Interviewer: How does a nanobody grip helices that display greasy side chains beside charged ones, covering the former without stranding the latter? Our target is a DUF2007 domain-containing protein from Flavobacteriaceae.

Target: MIDSEKYTKIYSGTQVTVILLKGLLEEAYIPYIEKNEQNSGVIAGFVGGTESTIALSVLGRDLDKAKGIVAEYENGIAKN

Starting nanobody: QVQLQESGGGLVQAGGSLRLSCAGSGRTSDILLYAWFRQAPGKEREFVSSIFWRRGKRVYRDSVKGRFTIARDNAANAVYLQMNSLKPEDTAVYYCAAARRIDNFDYWGQGTQVTVSS

Here is the predicted structure of the unmutated complex.
Amino acid sequence: MIDSEKYTKIYSGTQVTVILLKGLLEEAYIPYIEKNEQNSGVIAGFVGGTESTIALSVLGRDLDKAKGIVAEYENGIAKN
Amino acid sequence: QVQLQESGGGLVQAGGSLRLSCAGSGRTSDILLYAWFRQAPGKEREFVSSIFWRRGKRVYRDSVKGRFTIARDNAANAVYLQMNSLKPEDTAVYYCAAARRIDNFDYWGQGTQVTVSS
Repeated sequence: MIDSEKYTKIYSGTQVTVILLKGLLEEAYIPYIEKNEQNSGVIAGFVGGTESTIALSVLGRDLDKAKGIVAEYENGIAKN
Repeated sequence: QVQLQESGGGLVQAGGSLRLSCAGSGRTSDILLYAWFRQAPGKEREFVSSIFWRRGKRVYRDSVKGRFTIARDNAANAVYLQMNSLKPEDTAVYYCAAARRIDNFDYWGQGTQVTVSS
């Protein structure tokens, strides 16, 4: 299973949003990987965190469920 | 059209506890989540904790896990932050914030000062 499935990115954005999404994925028992996509000059040339981008990925078998969680919160505002 | 009012800040010795409150008023029915942020002098504002309003899911920054607890009171439309085992580095202005979408905090209170002396 693990070898036949790979992690697929479901979100990329700020650290705060990633922290919140991780909480929702954990509640749904969906494993995830988080990766900092802004690696150049982190120590020597930091930008004060203003442009940090964090990628959040799940296994392909969980992709539809994880995307549903993300979409629910993006779409919930439109239904009001 | 949401107003947030924080209270409960003050001076406390290291190791002590404080409880912050945030009362929300106005058009609150579609608020997705409330959060606490903090900002120390000369530093960027940082996320502390949040609670998703309807589902009750609580999220914390790693440095406060086990020490801080966020809670809600549906009847009072209020959010609380119980802060235990306080450290001098927790000294900051604490802000209550509310979001209608997971990636956007549109509403902010004016802040309440928390000072932790050693």

Designer: All structures and binding effects here are computed, and would need experiments to confirm them. Numbering is sequential along each chain. Initially, the binder's Phe37, Phe47, Phe52 and Ile102 cover target Val16, Ile19, Leu20, Leu21, Leu24 and Tyr73. Each round edits the template, our best binder so far.

Interviewer: What does leucine in place of Ser50 do?

Designer: Predicted affinity is far lower, with no reliable binding pose. This CDR2 serine only grazes target Leu20, and perhaps there is no room for more.

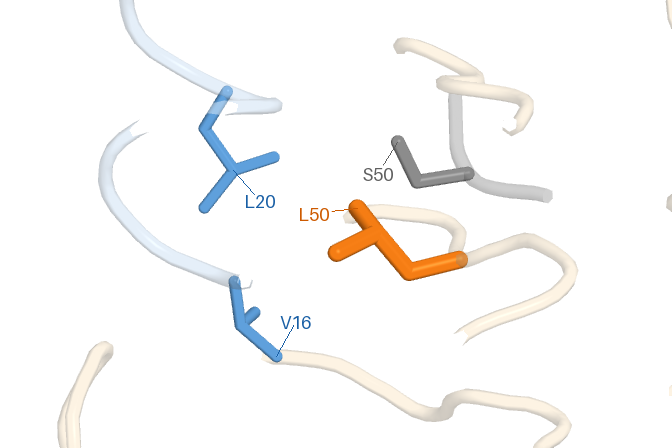
Leucine (orange) in place of Ser50 (gray), with target Val16 and Leu20 (blue). Throughout, dashed lines are the polar contacts of just the one model drawn; the text goes by what most predictions agree on, which may be fewer bonds.

Interviewer: And serine in place of Asp103, in CDR3?

Designer: It is predicted to be tolerated, without gain, so the template stays. Packing against target Thr17 gives way to a hydrogen bond with target Glu74, apparently an even trade.

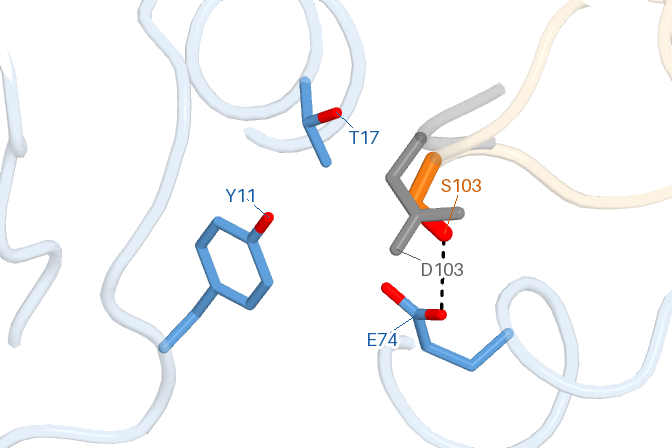
Serine in place of Asp103, with target Thr17 and Glu74.

Interviewer: Isoleucine in place of Phe52?

Designer: That is computed to be very unfavorable, leaving no convincing pose. The CDR2 ring spans target Leu20, Leu24 and Tyr73, which a smaller, branched side chain probably cannot do.

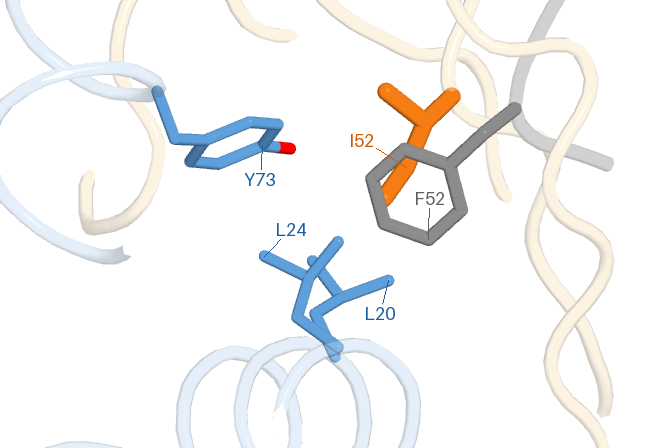
Isoleucine in place of Phe52, with target Leu20, Leu24 and Tyr73.

Interviewer: Phenylalanine in place of Leu32, isoleucine in place of Arg55 and arginine in place of Val59?

Designer: The trio comes out far behind in the prediction, without a dependable pose. It removes Arg55's salt bridge to target Glu27 and puts charge where Val59 meets target Ile19 and Leu20. Either could hurt.

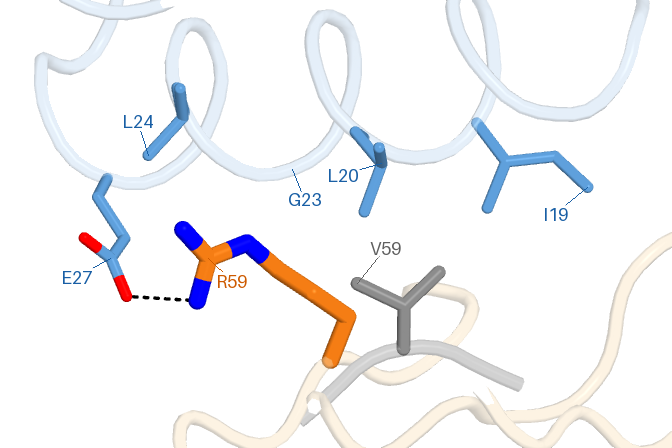
Arginine in place of Val59, with target Ile19 and Leu20.

Interviewer: Asparagine in place of both Leu32 and Phe52, with phenylalanine in place of Ser50?

Designer: This is a much poorer predicted binder, with no trustworthy pose. Greasy side chains against target Tyr73 turn polar while position 50 swells, so blame cannot be separated.

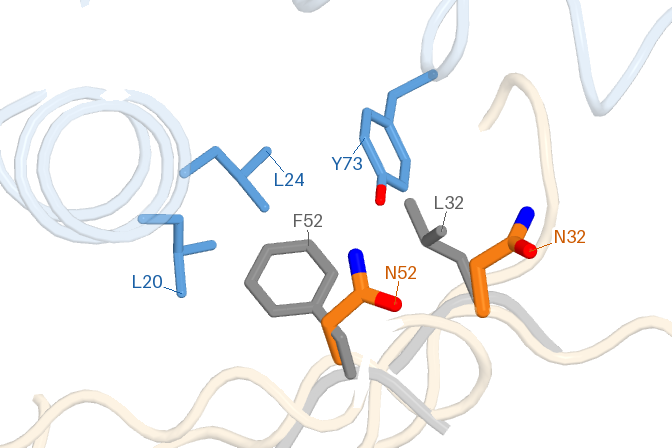
Asparagine in place of Phe52 and Leu32, overlaid on the template's pose, with target Leu20, Leu24 and Tyr73.

Interviewer: Lysine in place of Arg55, alanine in place of Val59 and tyrosine in place of Arg100?

Designer: Together they are predicted to be severely damaging, and no clear pose emerges. Lysine keeps the charge but lacks the flat group with which arginine can engage target Glu27 and Tyr73. Altered packing on target Ile19 and Ile77 may also matter.

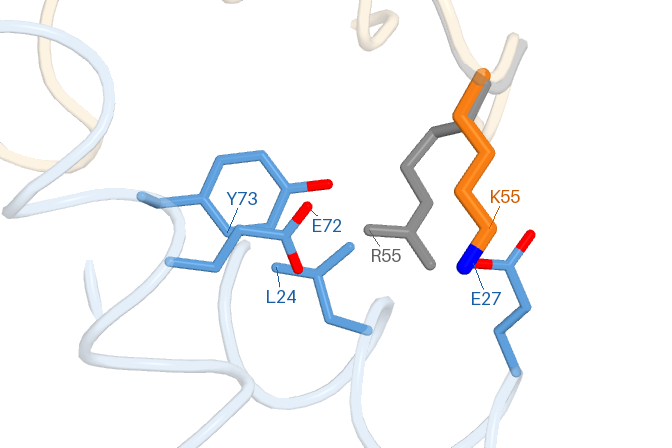
Lysine in place of Arg55, overlaid on the template's pose, with target Glu27 and Tyr73.

Interviewer: Valine in place of Leu33, in CDR1?

Designer: Predicted affinity is lower. The shorter side chain loses a light touch on target Leu20, and binder Asp103 now sits near target Glu74, possibly repelling it.

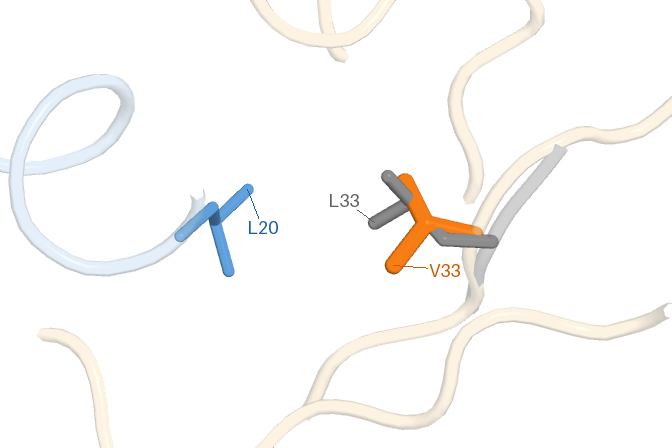
Valine in place of Leu33, with target Leu20.

Interviewer: Serine in place of Lys57?

Designer: The prediction is essentially unchanged, and the template stays. Lysine lies against target Gly23 and Glu27, whereas serine hydrogen-bonds to Glu27. Positive charge seems dispensable at this CDR2 position.

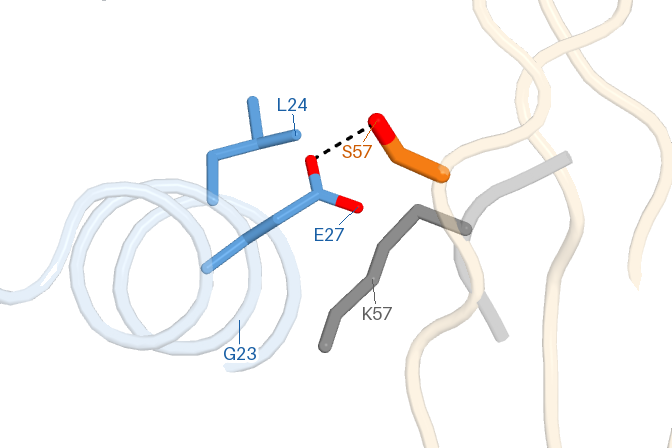
Serine in place of Lys57, with target Gly23 and Glu27.

Interviewer: Aspartate in place of Leu32, isoleucine in place of Leu33 and leucine in place of Lys57?

Designer: These come out ahead in the prediction and become the template. Leu57 extends its packing to target Leu24, a natural hydrophobic partner, while Asp32 and Ile33 only brush the target. Binder Arg101 meets target Glu74, and binder Ile102 gains a backbone hydrogen bond with target Tyr73. No edit can claim the credit alone.

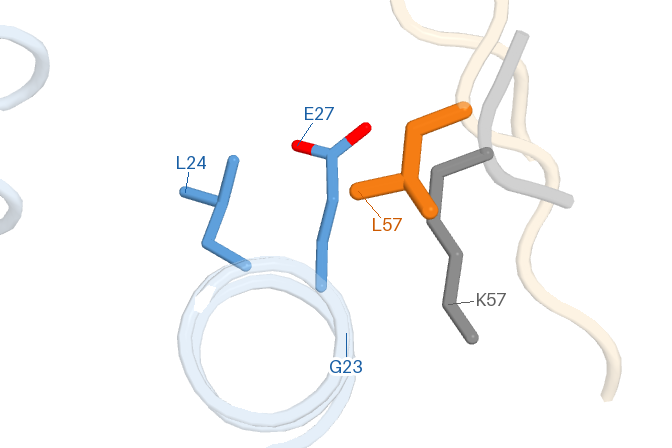
Leucine in place of Lys57, with target Gly23, Leu24 and Glu27.

Interviewer: Glutamine in place of Asp32, leucine in place of Ile33 and tyrosine in place of Ser50?

Designer: Predicted affinity is much lower, and no credible pose remains. All three positions touch the target only lightly. Crowding at 50, near target Leu20, would fit the earlier rounds, but is not isolated here.

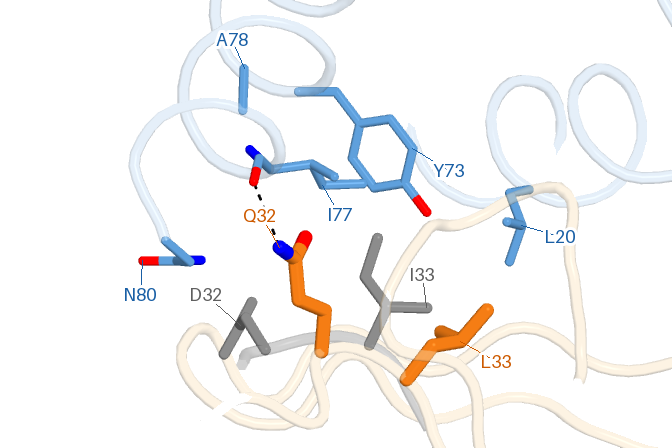
Glutamine in place of Asp32 and leucine in place of Ile33, with target Leu20 and Tyr73.

Interviewer: Methionine in place of Ile102, in CDR3?

Designer: It is computed to be unfavorable. Methionine still reaches target Leu20, Leu21 and Tyr73, but the pose shifts, losing Thr17 and the backbone bond to Tyr73. Isoleucine's compact shape probably seats the loop better.

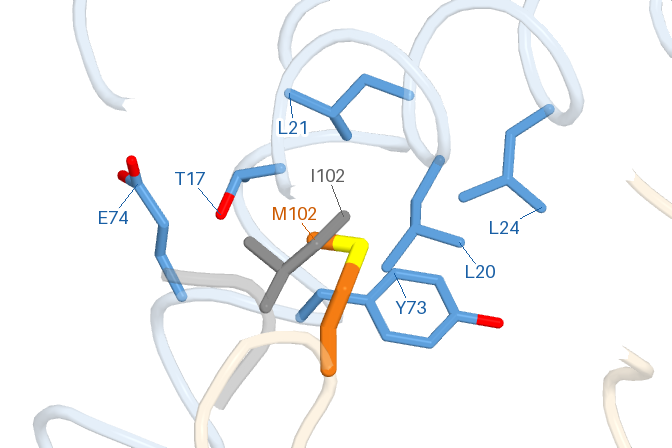
Methionine in place of Ile102, with target Thr17, Leu20, Leu21 and Tyr73.

Interviewer: Leucine in place of Phe52, phenylalanine in place of Arg55 and tyrosine in place of Asp103?

Designer: That falls far behind in the prediction, with no settled pose. Losing the ring over target Leu20 or the salt bridge to target Glu27 could explain it, as could bulk near target Thr17.

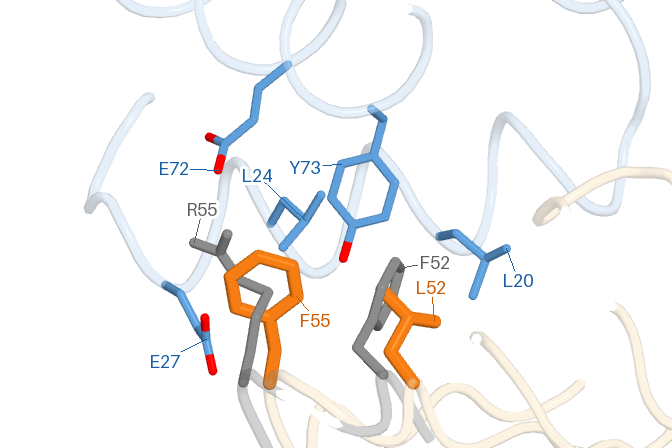
Phenylalanine in place of Arg55 and leucine in place of Phe52, with target Leu24, Glu27 and Tyr73.

Interviewer: Tyrosine in place of Ile102?

Designer: It makes a poorer predicted binder. Tyrosine keeps only target Tyr73, the pose moves, and binder Arg55 loses its hydrogen bond to that residue. The ring seems too large for isoleucine's niche.

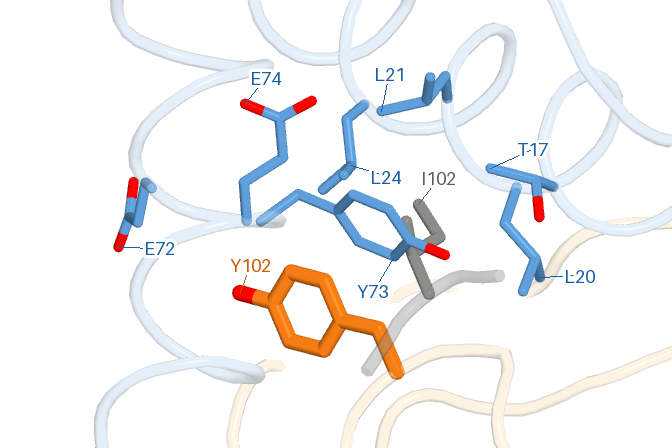
Tyrosine in place of Ile102, with target Leu20, Leu21 and Tyr73.

Interviewer: Histidine in place of Phe52, phenylalanine in place of Leu57 and leucine in place of Ile102?

Designer: The set is predicted to be highly damaging. The binder docks differently: His52 retains only target Leu20, Phe57 trades target Leu24 for Leu20, and Leu102 moves to target Ile77. The hydrophobic fit seems to depend on shape.

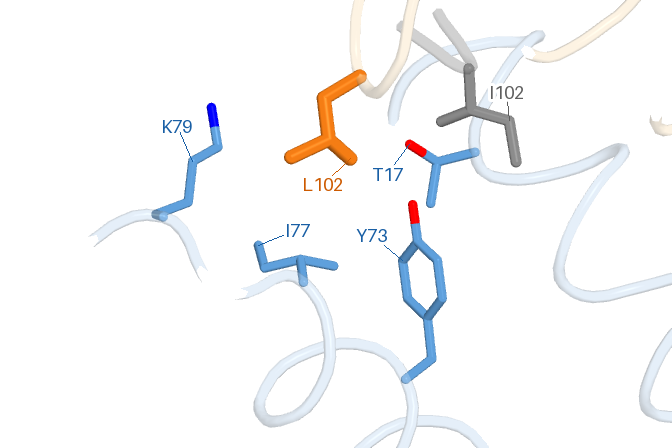
Leucine in place of Ile102, the old binder overlaid on the new pose, with target Tyr73 and Ile77.

Interviewer: Glutamine in place of Asp103?

Designer: Predicted affinity is higher, and this becomes the template. Glutamine leaves target Thr17 to lie against target Glu74 and hydrogen-bond to its backbone. Binder Asp30 also gains a salt bridge with target Lys79. Since serine was neutral, reach probably matters beyond removing the charge.

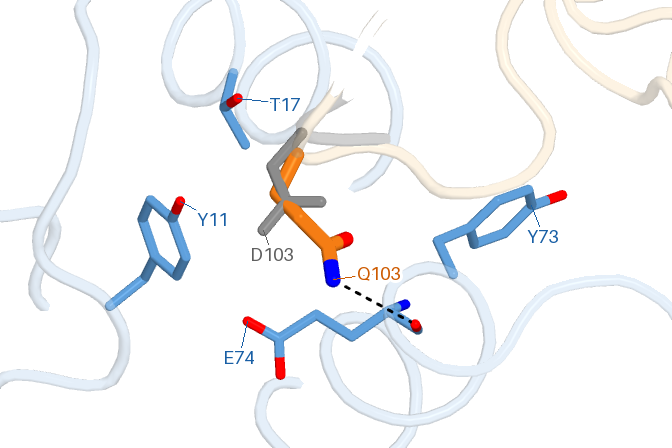
Glutamine in place of Asp103, with target Thr17 and Glu74.

Interviewer: Leucine in place of both Asp32 and Phe52, with valine in place of Ile102?

Designer: This is computed to be strongly unfavorable, with no reliable pose. Asp32 now rests on target Ile77, and the other edits shrink side chains covering target Leu20 and Tyr73, plausibly loosening the core.

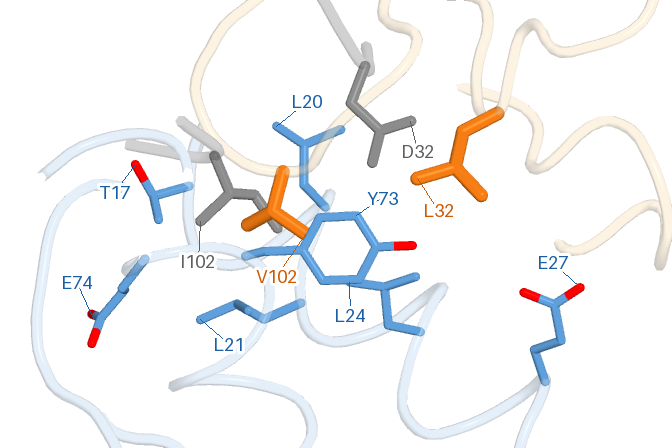
Valine in place of Ile102 and leucine in place of Asp32, with target Leu20, Leu21 and Tyr73.

Interviewer: Asparagine in place of Gln103?

Designer: It comes out behind in the prediction. One carbon shorter, the amide falls back on target Thr17 and loses Glu74, while binder Asp30's salt bridge disappears. Again, length appears to matter.

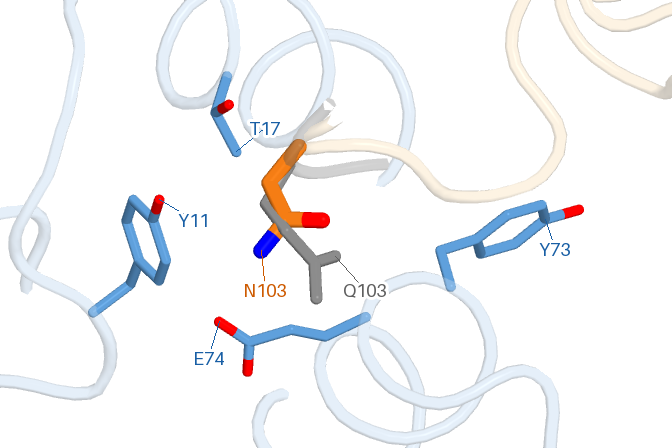
Asparagine in place of Gln103, with target Thr17 and Glu74.

Interviewer: Threonine in place of Leu57, glycine in place of Arg101 and tryptophan in place of Phe105?

Designer: The result is a far poorer predicted binder. Thr57 hydrogen-bonds to target Glu27 and Trp105 adds target Val16, but glycine gives up arginine's packing on target Glu74 and Asn75, and binder Asp30's salt bridge goes. Those losses, or a floppier CDR3, may outweigh the gains.

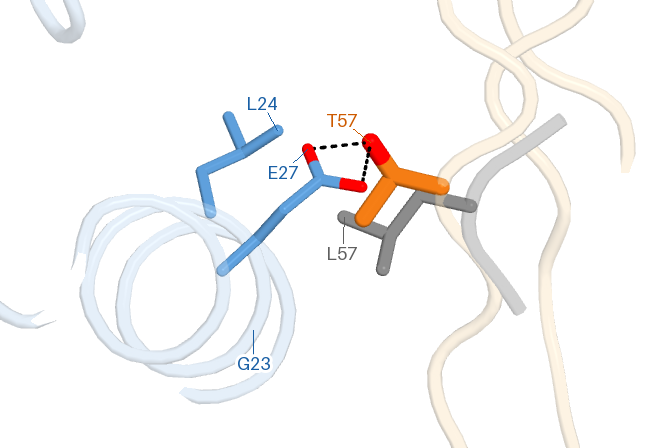
Threonine in place of Leu57, with target Gly23, Leu24 and Glu27.

Interviewer: Glutamate in place of Asp32, glutamate in place of Arg55 and proline in place of Leu57?

Designer: Predicted affinity is far lower, without a convincing pose. Glu55 would face target Glu27 with the same charge, and proline may distort CDR2, though neither effect is isolated.

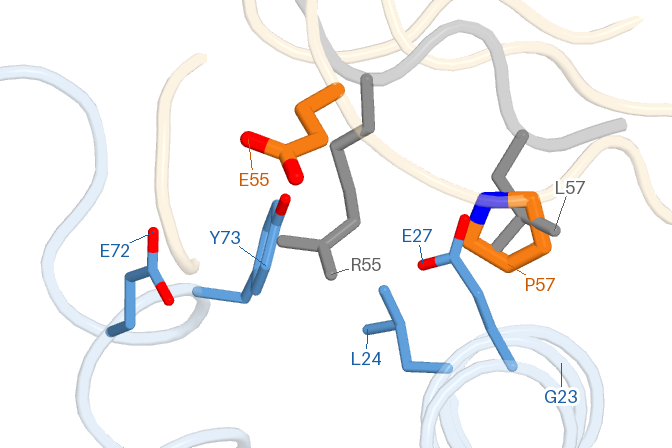
Proline in place of Leu57 and glutamate in place of Arg55, overlaid on the template's pose, with target Leu24 and Glu27.

Interviewer: Which design is best overall?

Designer: The template carrying Asp32, Ile33, Leu57 and Gln103. It is a far better predicted binder than the start, though confidence in its interface is moderate.

Final nanobody: QVQLQESGGGLVQAGGSLRLSCAGSGRTSDIDIYAWFRQAPGKEREFVSSIFWRRGLRVYRDSVKGRFTIARDNAANAVYLQMNSLKPEDTAVYYCAAARRIQNFDYWGQGTQVTVSS

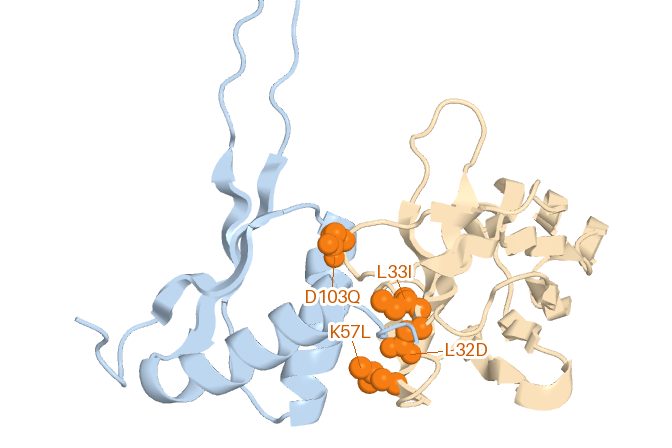
The final complex, target pale blue and binder pale orange, with changed side chains as orange spheres.

Interviewer: So what does this target want?

Designer: The predictions favor a closely fitted hydrophobic core over target Leu20, Leu21, Leu24 and Tyr73: the binder's aromatic Phe52 and compact, branched Ile102, flanked by Leu57 and by framework Phe37 and Phe47, which go unedited. At the rim, they favor a long, neutral amide at binder position 103 reaching target Glu74. Arg55 pairing with target Glu27 and Arg101 against Glu74 look worth keeping, although they change only alongside other edits. They disfavor bulk at binder position 50, shortening 33 or Gln103, losing the ring at 52, and flexible or aromatic replacements at 102.